# Side-chain substitutions in a minibinder for a Nocardia DUF3558 protein

This site on a DUF3558 domain-containing protein from Nocardia posed a problem of mixed chemistry. Its strands offered a few nonpolar side chains among polar and charged ones, beside loops rich in serine and histidine. A binder had to cover the nonpolar surface while supplying partners for the polar groups it buried. All structures and binding outcomes here were computed, and none was measured in an assay.

Target sequence: MDGISNACDLVDPTPLHKWSSTPDQPPYHHETAPSAHSPGRLSCQFSYKSLAGDGAHWNQAAIDLSVEFTATGAEPTYNQWKHKDTNGSGVDFGDITGIGTQGYWHTAVSDSSHTTGTDYVVGVQDSNVSVRVRIPILRQHGEPPVNLDELGAIARNQAQLALDGLKK

Starting 65-residue minibinder: MPNPAFNEVVQRIIRIAKDDKEFLEELYLRLNFYYGLEKYPEEYVRYYLRRFREYARRTGRRLRQ

The binder's second helix made most of the starting contacts, reaching from the target's Ser112 to His114 loop across the strands bearing Gln60, Arg134 and Leu138. Each variant was made from the best design so far and compared with it.

## Glu22 to Asp and Leu29 to Ala

Predicted binding was weaker with Glu22 to Asp and Leu29 to Ala. In the second helix, Glu22 had hydrogen-bonded to target His114, and Leu29 had rested against target Ser110, Asp111, Ser112 and Thr115. Both replacements were shorter and may have fallen short of those partners, though no reliable bound structure emerged.

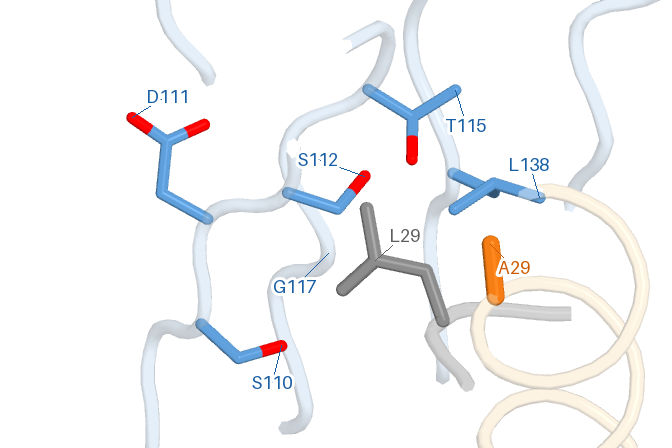
Leu29 to Ala near target Ser110, Ser112 and Thr115, with the old side chain gray, the new one orange and target residues blue. In every panel, a dashed line is a polar contact in that particular model; some don't hold up in repeat predictions, and the text doesn't count them.

## Phe33 to Tyr and Lys39 to Gln

Phe33 to Tyr with Lys39 to Gln left the ranking about the same. Tyrosine kept the ring's place against target Gln60, Ala61, Ala62, Pro136 and Leu138, and added a hydrogen bond to the Ala61 backbone. In the binder's loop, Gln39 only grazed target Tyr28, which lysine had lain against. The starting design was retained.

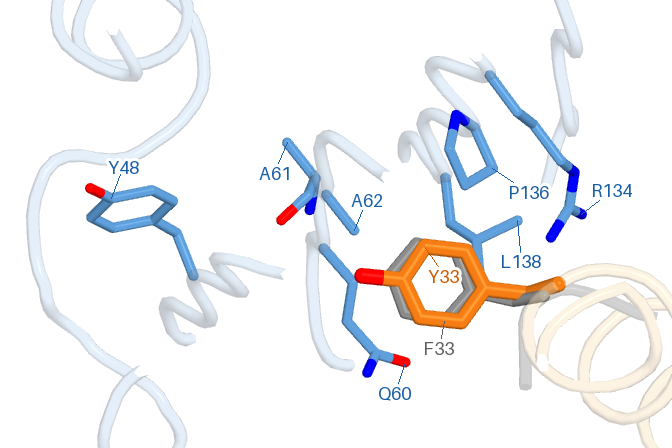
Phe33 to Tyr among target Gln60, Ala61, Ala62, Pro136 and Leu138.

## Phe33 to Leu and Tyr40 to His

The calculation disfavored Phe33 to Leu with Tyr40 to His and could not place the binder confidently. Tyr40, in the loop, had made no lasting target contact. Suspicion therefore fell on position 33, where leucine lacked the broad face of an aromatic ring.

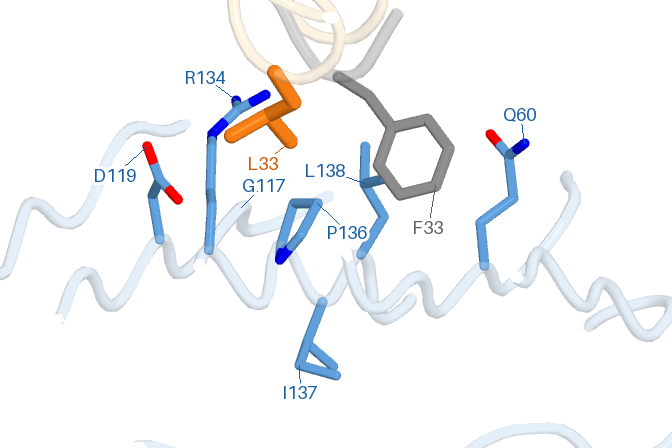
Phe33 to Leu near target Gln60, Arg134, Pro136 and Leu138.

## Leu29 to Glu and Tyr34 to Val

Predicted affinity fell with Leu29 to Glu and Tyr34 to Val, and the binding geometry became uncertain. Glutamate brought a charge to a packing position near target Asp111. Valine, on the same helix, had no means of repeating tyrosine's hydrogen bonds to target Asp24 and Gln60. Either could have been responsible.

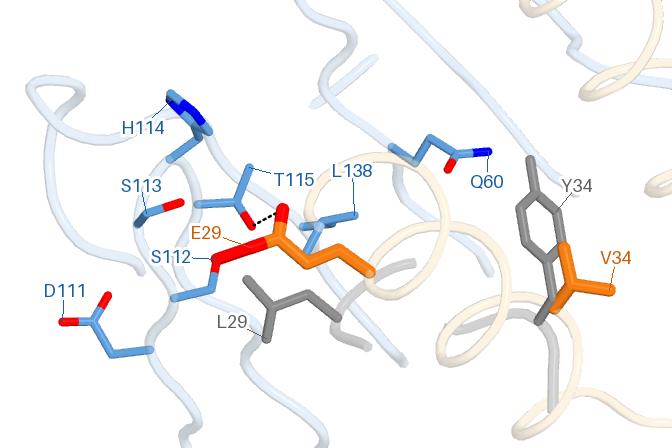
Leu29 to Glu and Tyr34 to Val with target Gln60, Asp111, Ser112 and Thr115.

## Leu29 to Thr and Tyr40 to Trp

The variant carrying Leu29 to Thr and Tyr40 to Trp ranked lower. No dependable complex was modelled, but the smaller, more polar threonine probably covered the target's Ser110 to Thr115 stretch less well. Tryptophan replaced a residue without steady target contacts, and its role was unclear.

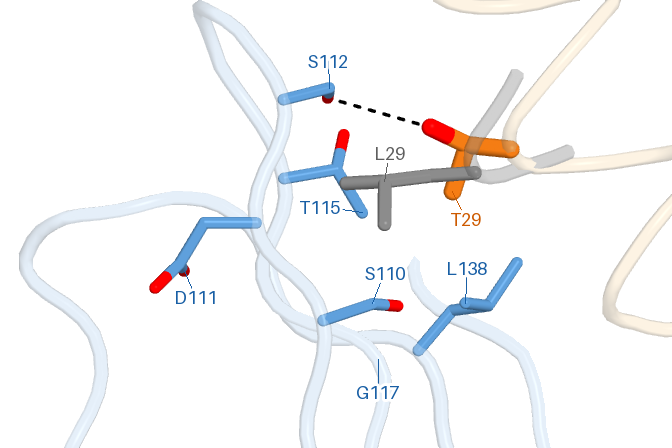
Leu29 to Thr beside target Ser110, Asp111, Ser112 and Thr115.

## Glu26 to Arg and Tyr47 to Met

Glu26 to Arg with Tyr47 to Met was predicted to diminish binding greatly. Glu26, in the second helix, had hydrogen-bonded to target Ser112 and Thr115, and Tyr47, in the third, to target Asp24. Arginine could not accept hydrogen bonds as a carboxylate does, and methionine had no hydroxyl. Both losses were plausible causes, with no trustworthy structure to separate them.

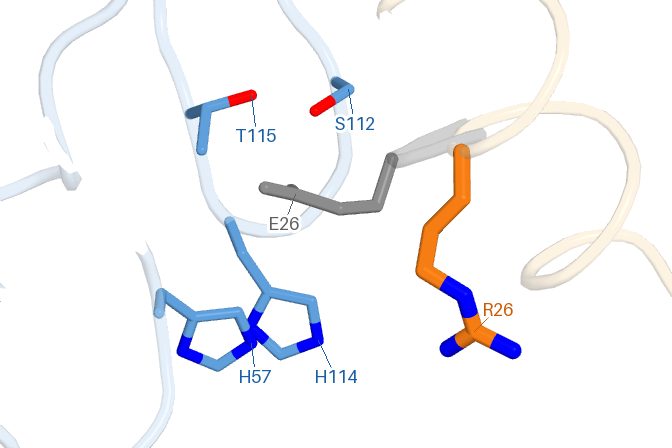
Glu26 to Arg near target His57, Ser112, His114 and Thr115.

## Glu22 to Asn and Tyr34 to Leu

With Glu22 to Asn and Tyr34 to Leu, predicted binding was weaker. The binder's placement was unresolved. Asparagine may have been too short to reach target His114, while leucine offered nothing polar to target Asp24 and Gln60.

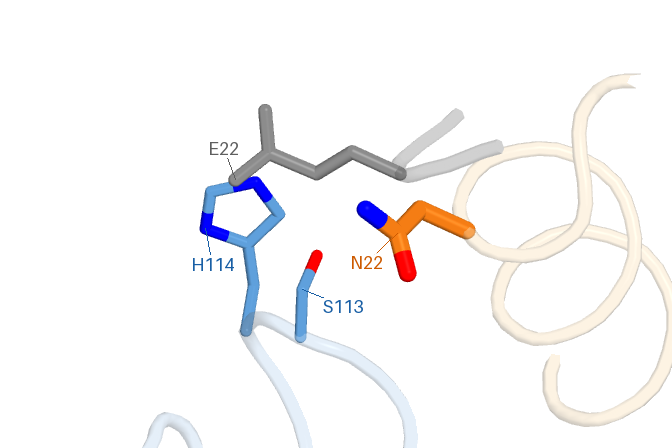
Glu22 to Asn beside target Ser113 and His114.

## Arg30 to Tyr and Tyr34 to Asp

Arg30 to Tyr with Tyr34 to Asp ranked lower, without a convincing bound arrangement. From the second helix, Arg30 had hydrogen-bonded to target Gln60 and the Trp58 backbone while lying against Trp58 and Leu138. Tyrosine was unlikely to reproduce that network, and aspartate at 34 risked repelling target Asp24.

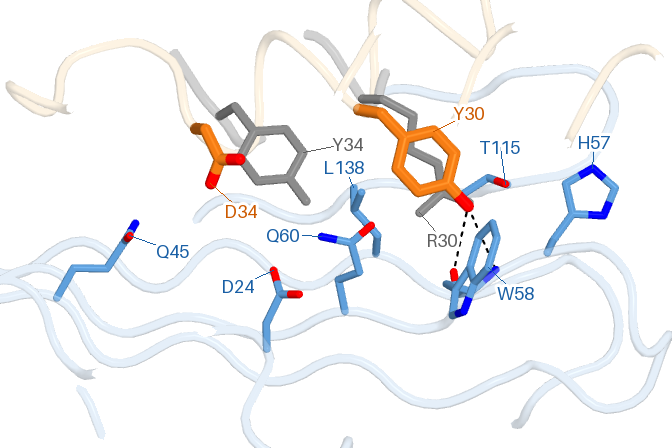
Arg30 to Tyr and Tyr34 to Asp with target Asp24, Trp58, Gln60 and Leu138.

## Glu26 to Lys and Arg62 to Thr

Predicted affinity fell sharply with Glu26 to Lys and Arg62 to Thr. Arg62, near the binder's end, had made no persistent target contact. Although the model gave no firm placement, the likelier cause was a positive hydrogen-bond donor replacing the acceptor that had served target Ser112 and Thr115.

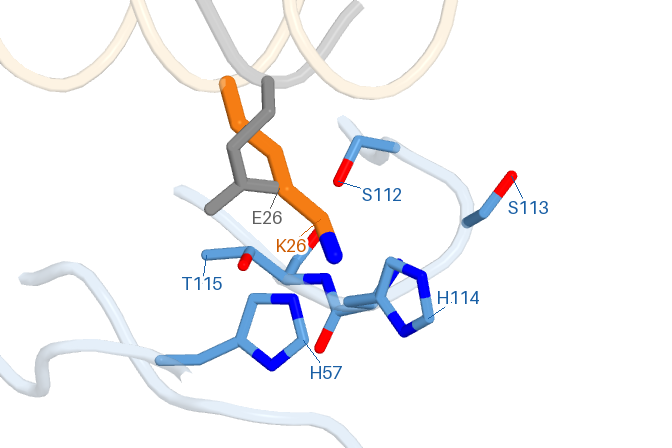
Glu26 to Lys near target Ser112, His114 and Thr115, with the variant overlaid on the earlier design's pose.

## Asp20 to Glu and Leu37 to Lys

Predicted binding was much stronger with Asp20 to Glu and Leu37 to Lys, and this variant became the best design so far. Position 20, in the second helix, had no steady target contact before or after. In the loop, Leu37 had touched target Gln45 and Asp64, whereas lysine held no lasting contact.

The binder shifted, however. In its first helix, Ala5 now met target Asp24 and Gln25, and Glu8 formed a salt bridge with target Lys49, while the second helix gave up some packing against target Trp58, Asp111 and Ser113. The repositioning may explain the gain, but neither substitution could be credited alone.

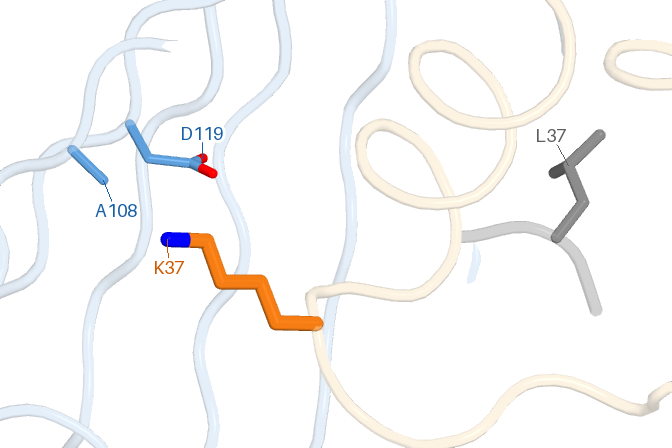
Leu37 to Lys with target Ala108 and Asp119, the earlier binder overlaid on the variant's pose.

## Glu22 to Val and Arg30 to Met

Glu22 to Val with Arg30 to Met was disfavored by the calculation. Valine lost the hydrogen bond to target His114 and scarcely reached that loop. Methionine lay against target Gln60 and Leu138 but lacked arginine's bonds to Gln60, Thr115 and the Trp58 backbone. Nonpolar contact apparently could not replace these polar links.

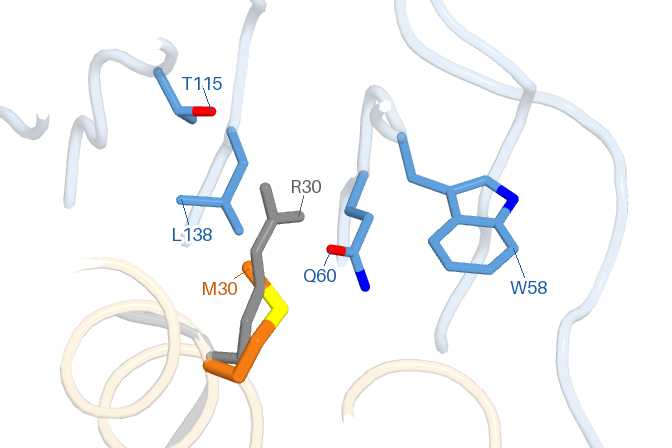
Arg30 to Met with target Trp58, Gln60, Thr115 and Leu138.

## Arg12 to Gln and Leu29 to Phe

The calculation made little distinction when Arg12 to Gln was paired with Leu29 to Phe, so neither was kept. In the first helix, glutamine preserved arginine's hydrogen bond to the target Ala56 backbone and its contact with target Trp58. Phenylalanine covered leucine's target partners plus Asp111, suggesting room for a larger hydrophobic group.

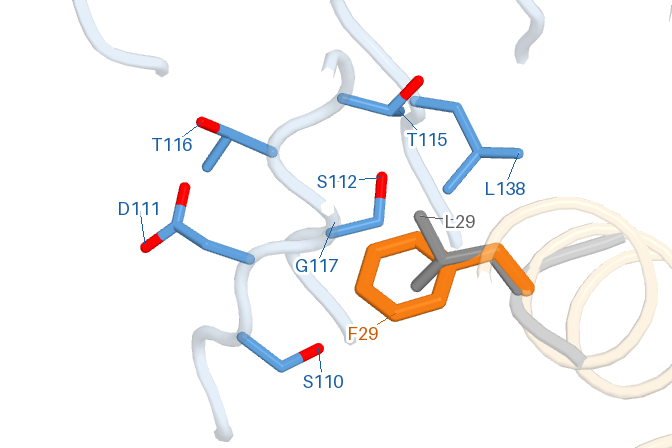
Leu29 to Phe beside target Ser110, Asp111, Ser112 and Thr115.

## Arg12 to Met and Glu26 to Lys

Arg12 to Met with Glu26 to Lys ranked far lower. Methionine touched target His57 and Trp58 but lost the bond to the Ala56 backbone. Lys26 bonded to target Ser113 and His114 instead of Ser112 and Thr115, and binder Glu22 lost its hold on His114. The result fitted a need for glutamate at 26, though methionine may have contributed.

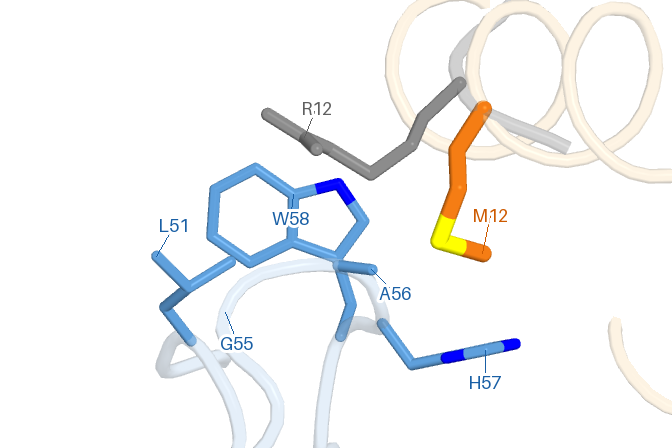
Arg12 to Met near target Leu51, Ala56, His57 and Trp58.

## Leu29 to Ile and Glu38 to Arg

Predicted affinity held roughly steady with Leu29 to Ile and Glu38 to Arg, and neither was carried forward. Isoleucine kept contact with target Ser112 and Thr115, trading Ser110 for Asp111 and Leu138. In the loop, arginine gave up glutamate's salt bridge to target Lys84, a loss that was either minor or offset elsewhere.

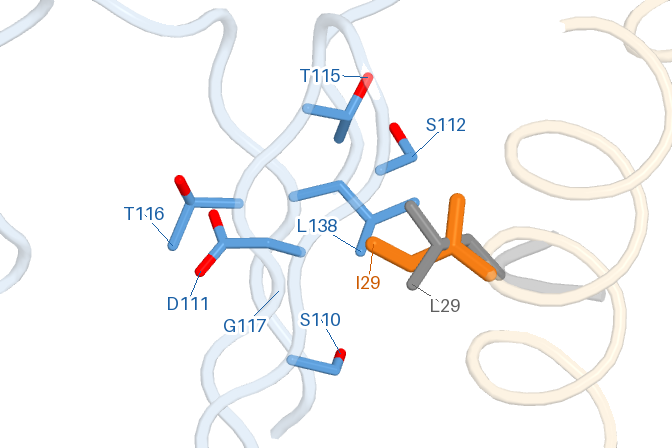
Leu29 to Ile with target Asp111, Ser112, Thr115 and Leu138.

## Ile16 to Val and Phe33 to Tyr

Ile16 to Val with Phe33 to Tyr ranked about level, leaving the best design so far in place. Valine preserved the first helix's contact with target Ala56 and His57. Tyrosine kept the ring's packing and added hydrogen bonds to target Ser47 and the Ala61 and Ala62 backbone. These may merely have repaid the cost of burying a hydroxyl.

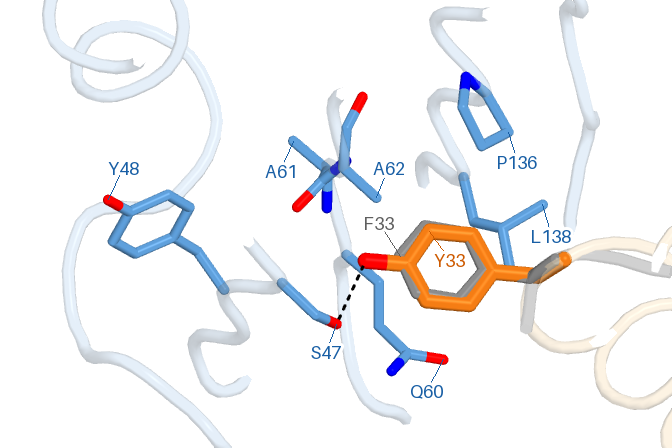
Phe33 to Tyr among target Ser47, Gln60, Ala61, Ala62 and Pro136.

## Phe6 to Leu and Lys39 to Glu

Phe6 to Leu with Lys39 to Glu was predicted to boost binding, and both were carried forward. Neither residue at position 6, in the first helix, touched the target consistently. Lys39 had also lacked a steady partner, but glutamate formed a salt bridge with target Lys84, which binder Glu38 ceased to touch. Binder Phe33 also gained contact with target Ser47. Charge pairing was a plausible explanation, though it was not tested alone.

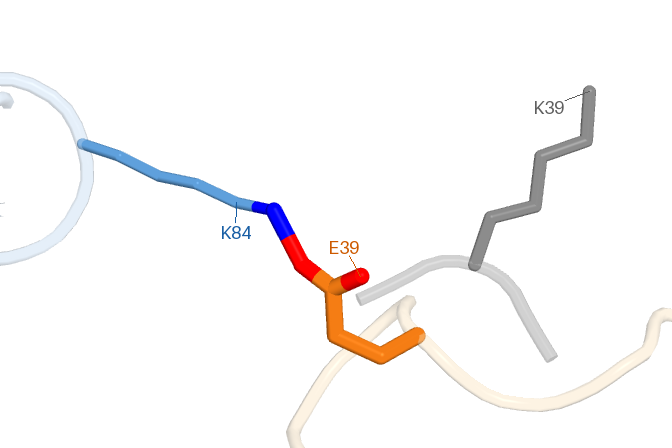
Lys39 to Glu beside target Lys84.

## Glu26 to His and Phe33 to Ala

Predicted binding was far weaker with Glu26 to His and Phe33 to Ala, and no credible complex was obtained. Histidine removed the carboxylate that had engaged target Ser112 and Thr115. Alanine left only a methyl group where a ring had spanned target Ser47, Gln60, Ala61, Ala62, Pro136 and Leu138. Both changes probably hurt.

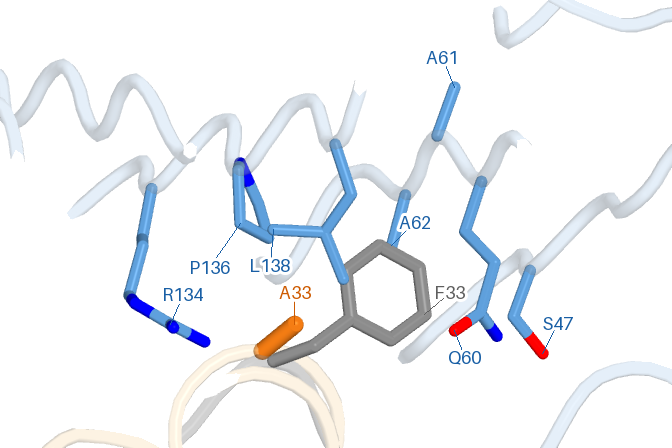
Phe33 to Ala near target Ser47, Gln60, Pro136 and Leu138, with the variant overlaid on the earlier design's pose.

## Glu38 to Gly and Ala56 to Gln

Glu38 to Gly with Ala56 to Gln made little difference to predicted affinity and was not adopted. These binder positions, in the loop and third helix respectively, had no steady target contact before or after, which probably explained the indifference.

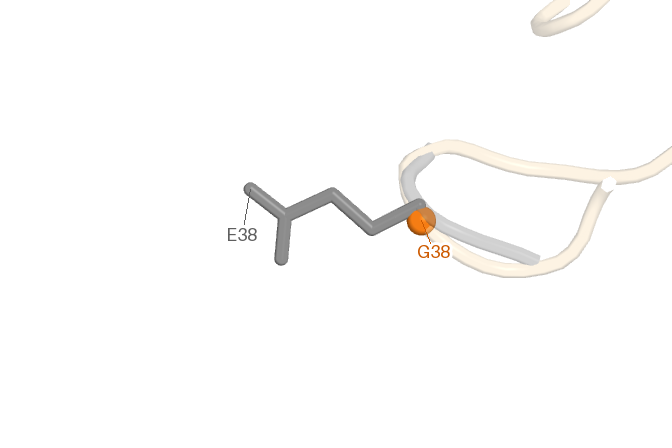
Glu38 to Gly, with no target residue close enough to be drawn.

## The resulting design and the target's preferences

The best design overall carried Phe6 to Leu, Asp20 to Glu, Leu37 to Lys and Lys39 to Glu. It ranked far higher than the start, with a confidently predicted interface.

Final sequence: MPNPALNEVVQRIIRIAKDEKEFLEELYLRLNFYYGKEEYPEEYVRYYLRRFREYARRTGRRLRQ

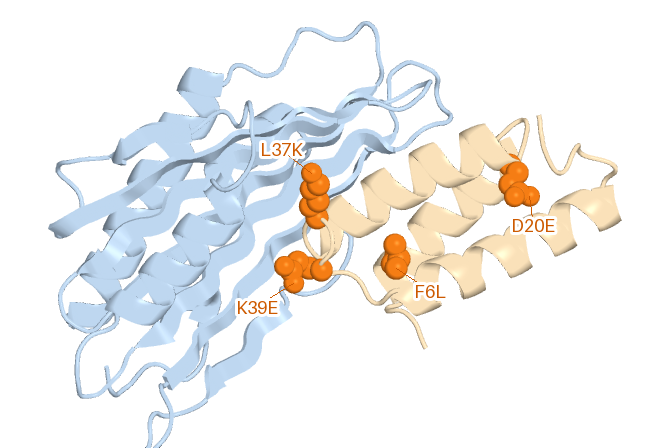
The final complex, with the target pale blue, the binder pale orange and side chains differing from the start as orange spheres.

Because substitutions came in pairs, preferences at individual positions remained inferences. The predictions favored keeping the second helix's contacts: an aromatic ring at 33 against target Pro136 and Leu138, and a sizeable hydrophobic residue at 29 (leucine, isoleucine or phenylalanine) against target Ser112 and Thr115. Around these they favored Glu22 for target His114, Glu26 for target Ser112 and Thr115, Arg30 for target Gln60 and the Trp58 backbone, and Tyr34 for target Asp24 and Gln60.

At the edges, the favored designs paired Glu8 with target Lys49 and Glu39 with target Lys84, had lysine at 37, and kept a hydrogen-bond donor at 12 for the target Ala56 backbone. The changes to avoid, by these predictions, were small or polar residues at 29, loss of the ring at 33, loss of the polar contacts at 22, 30 and 34, and above all a basic residue in place of Glu26.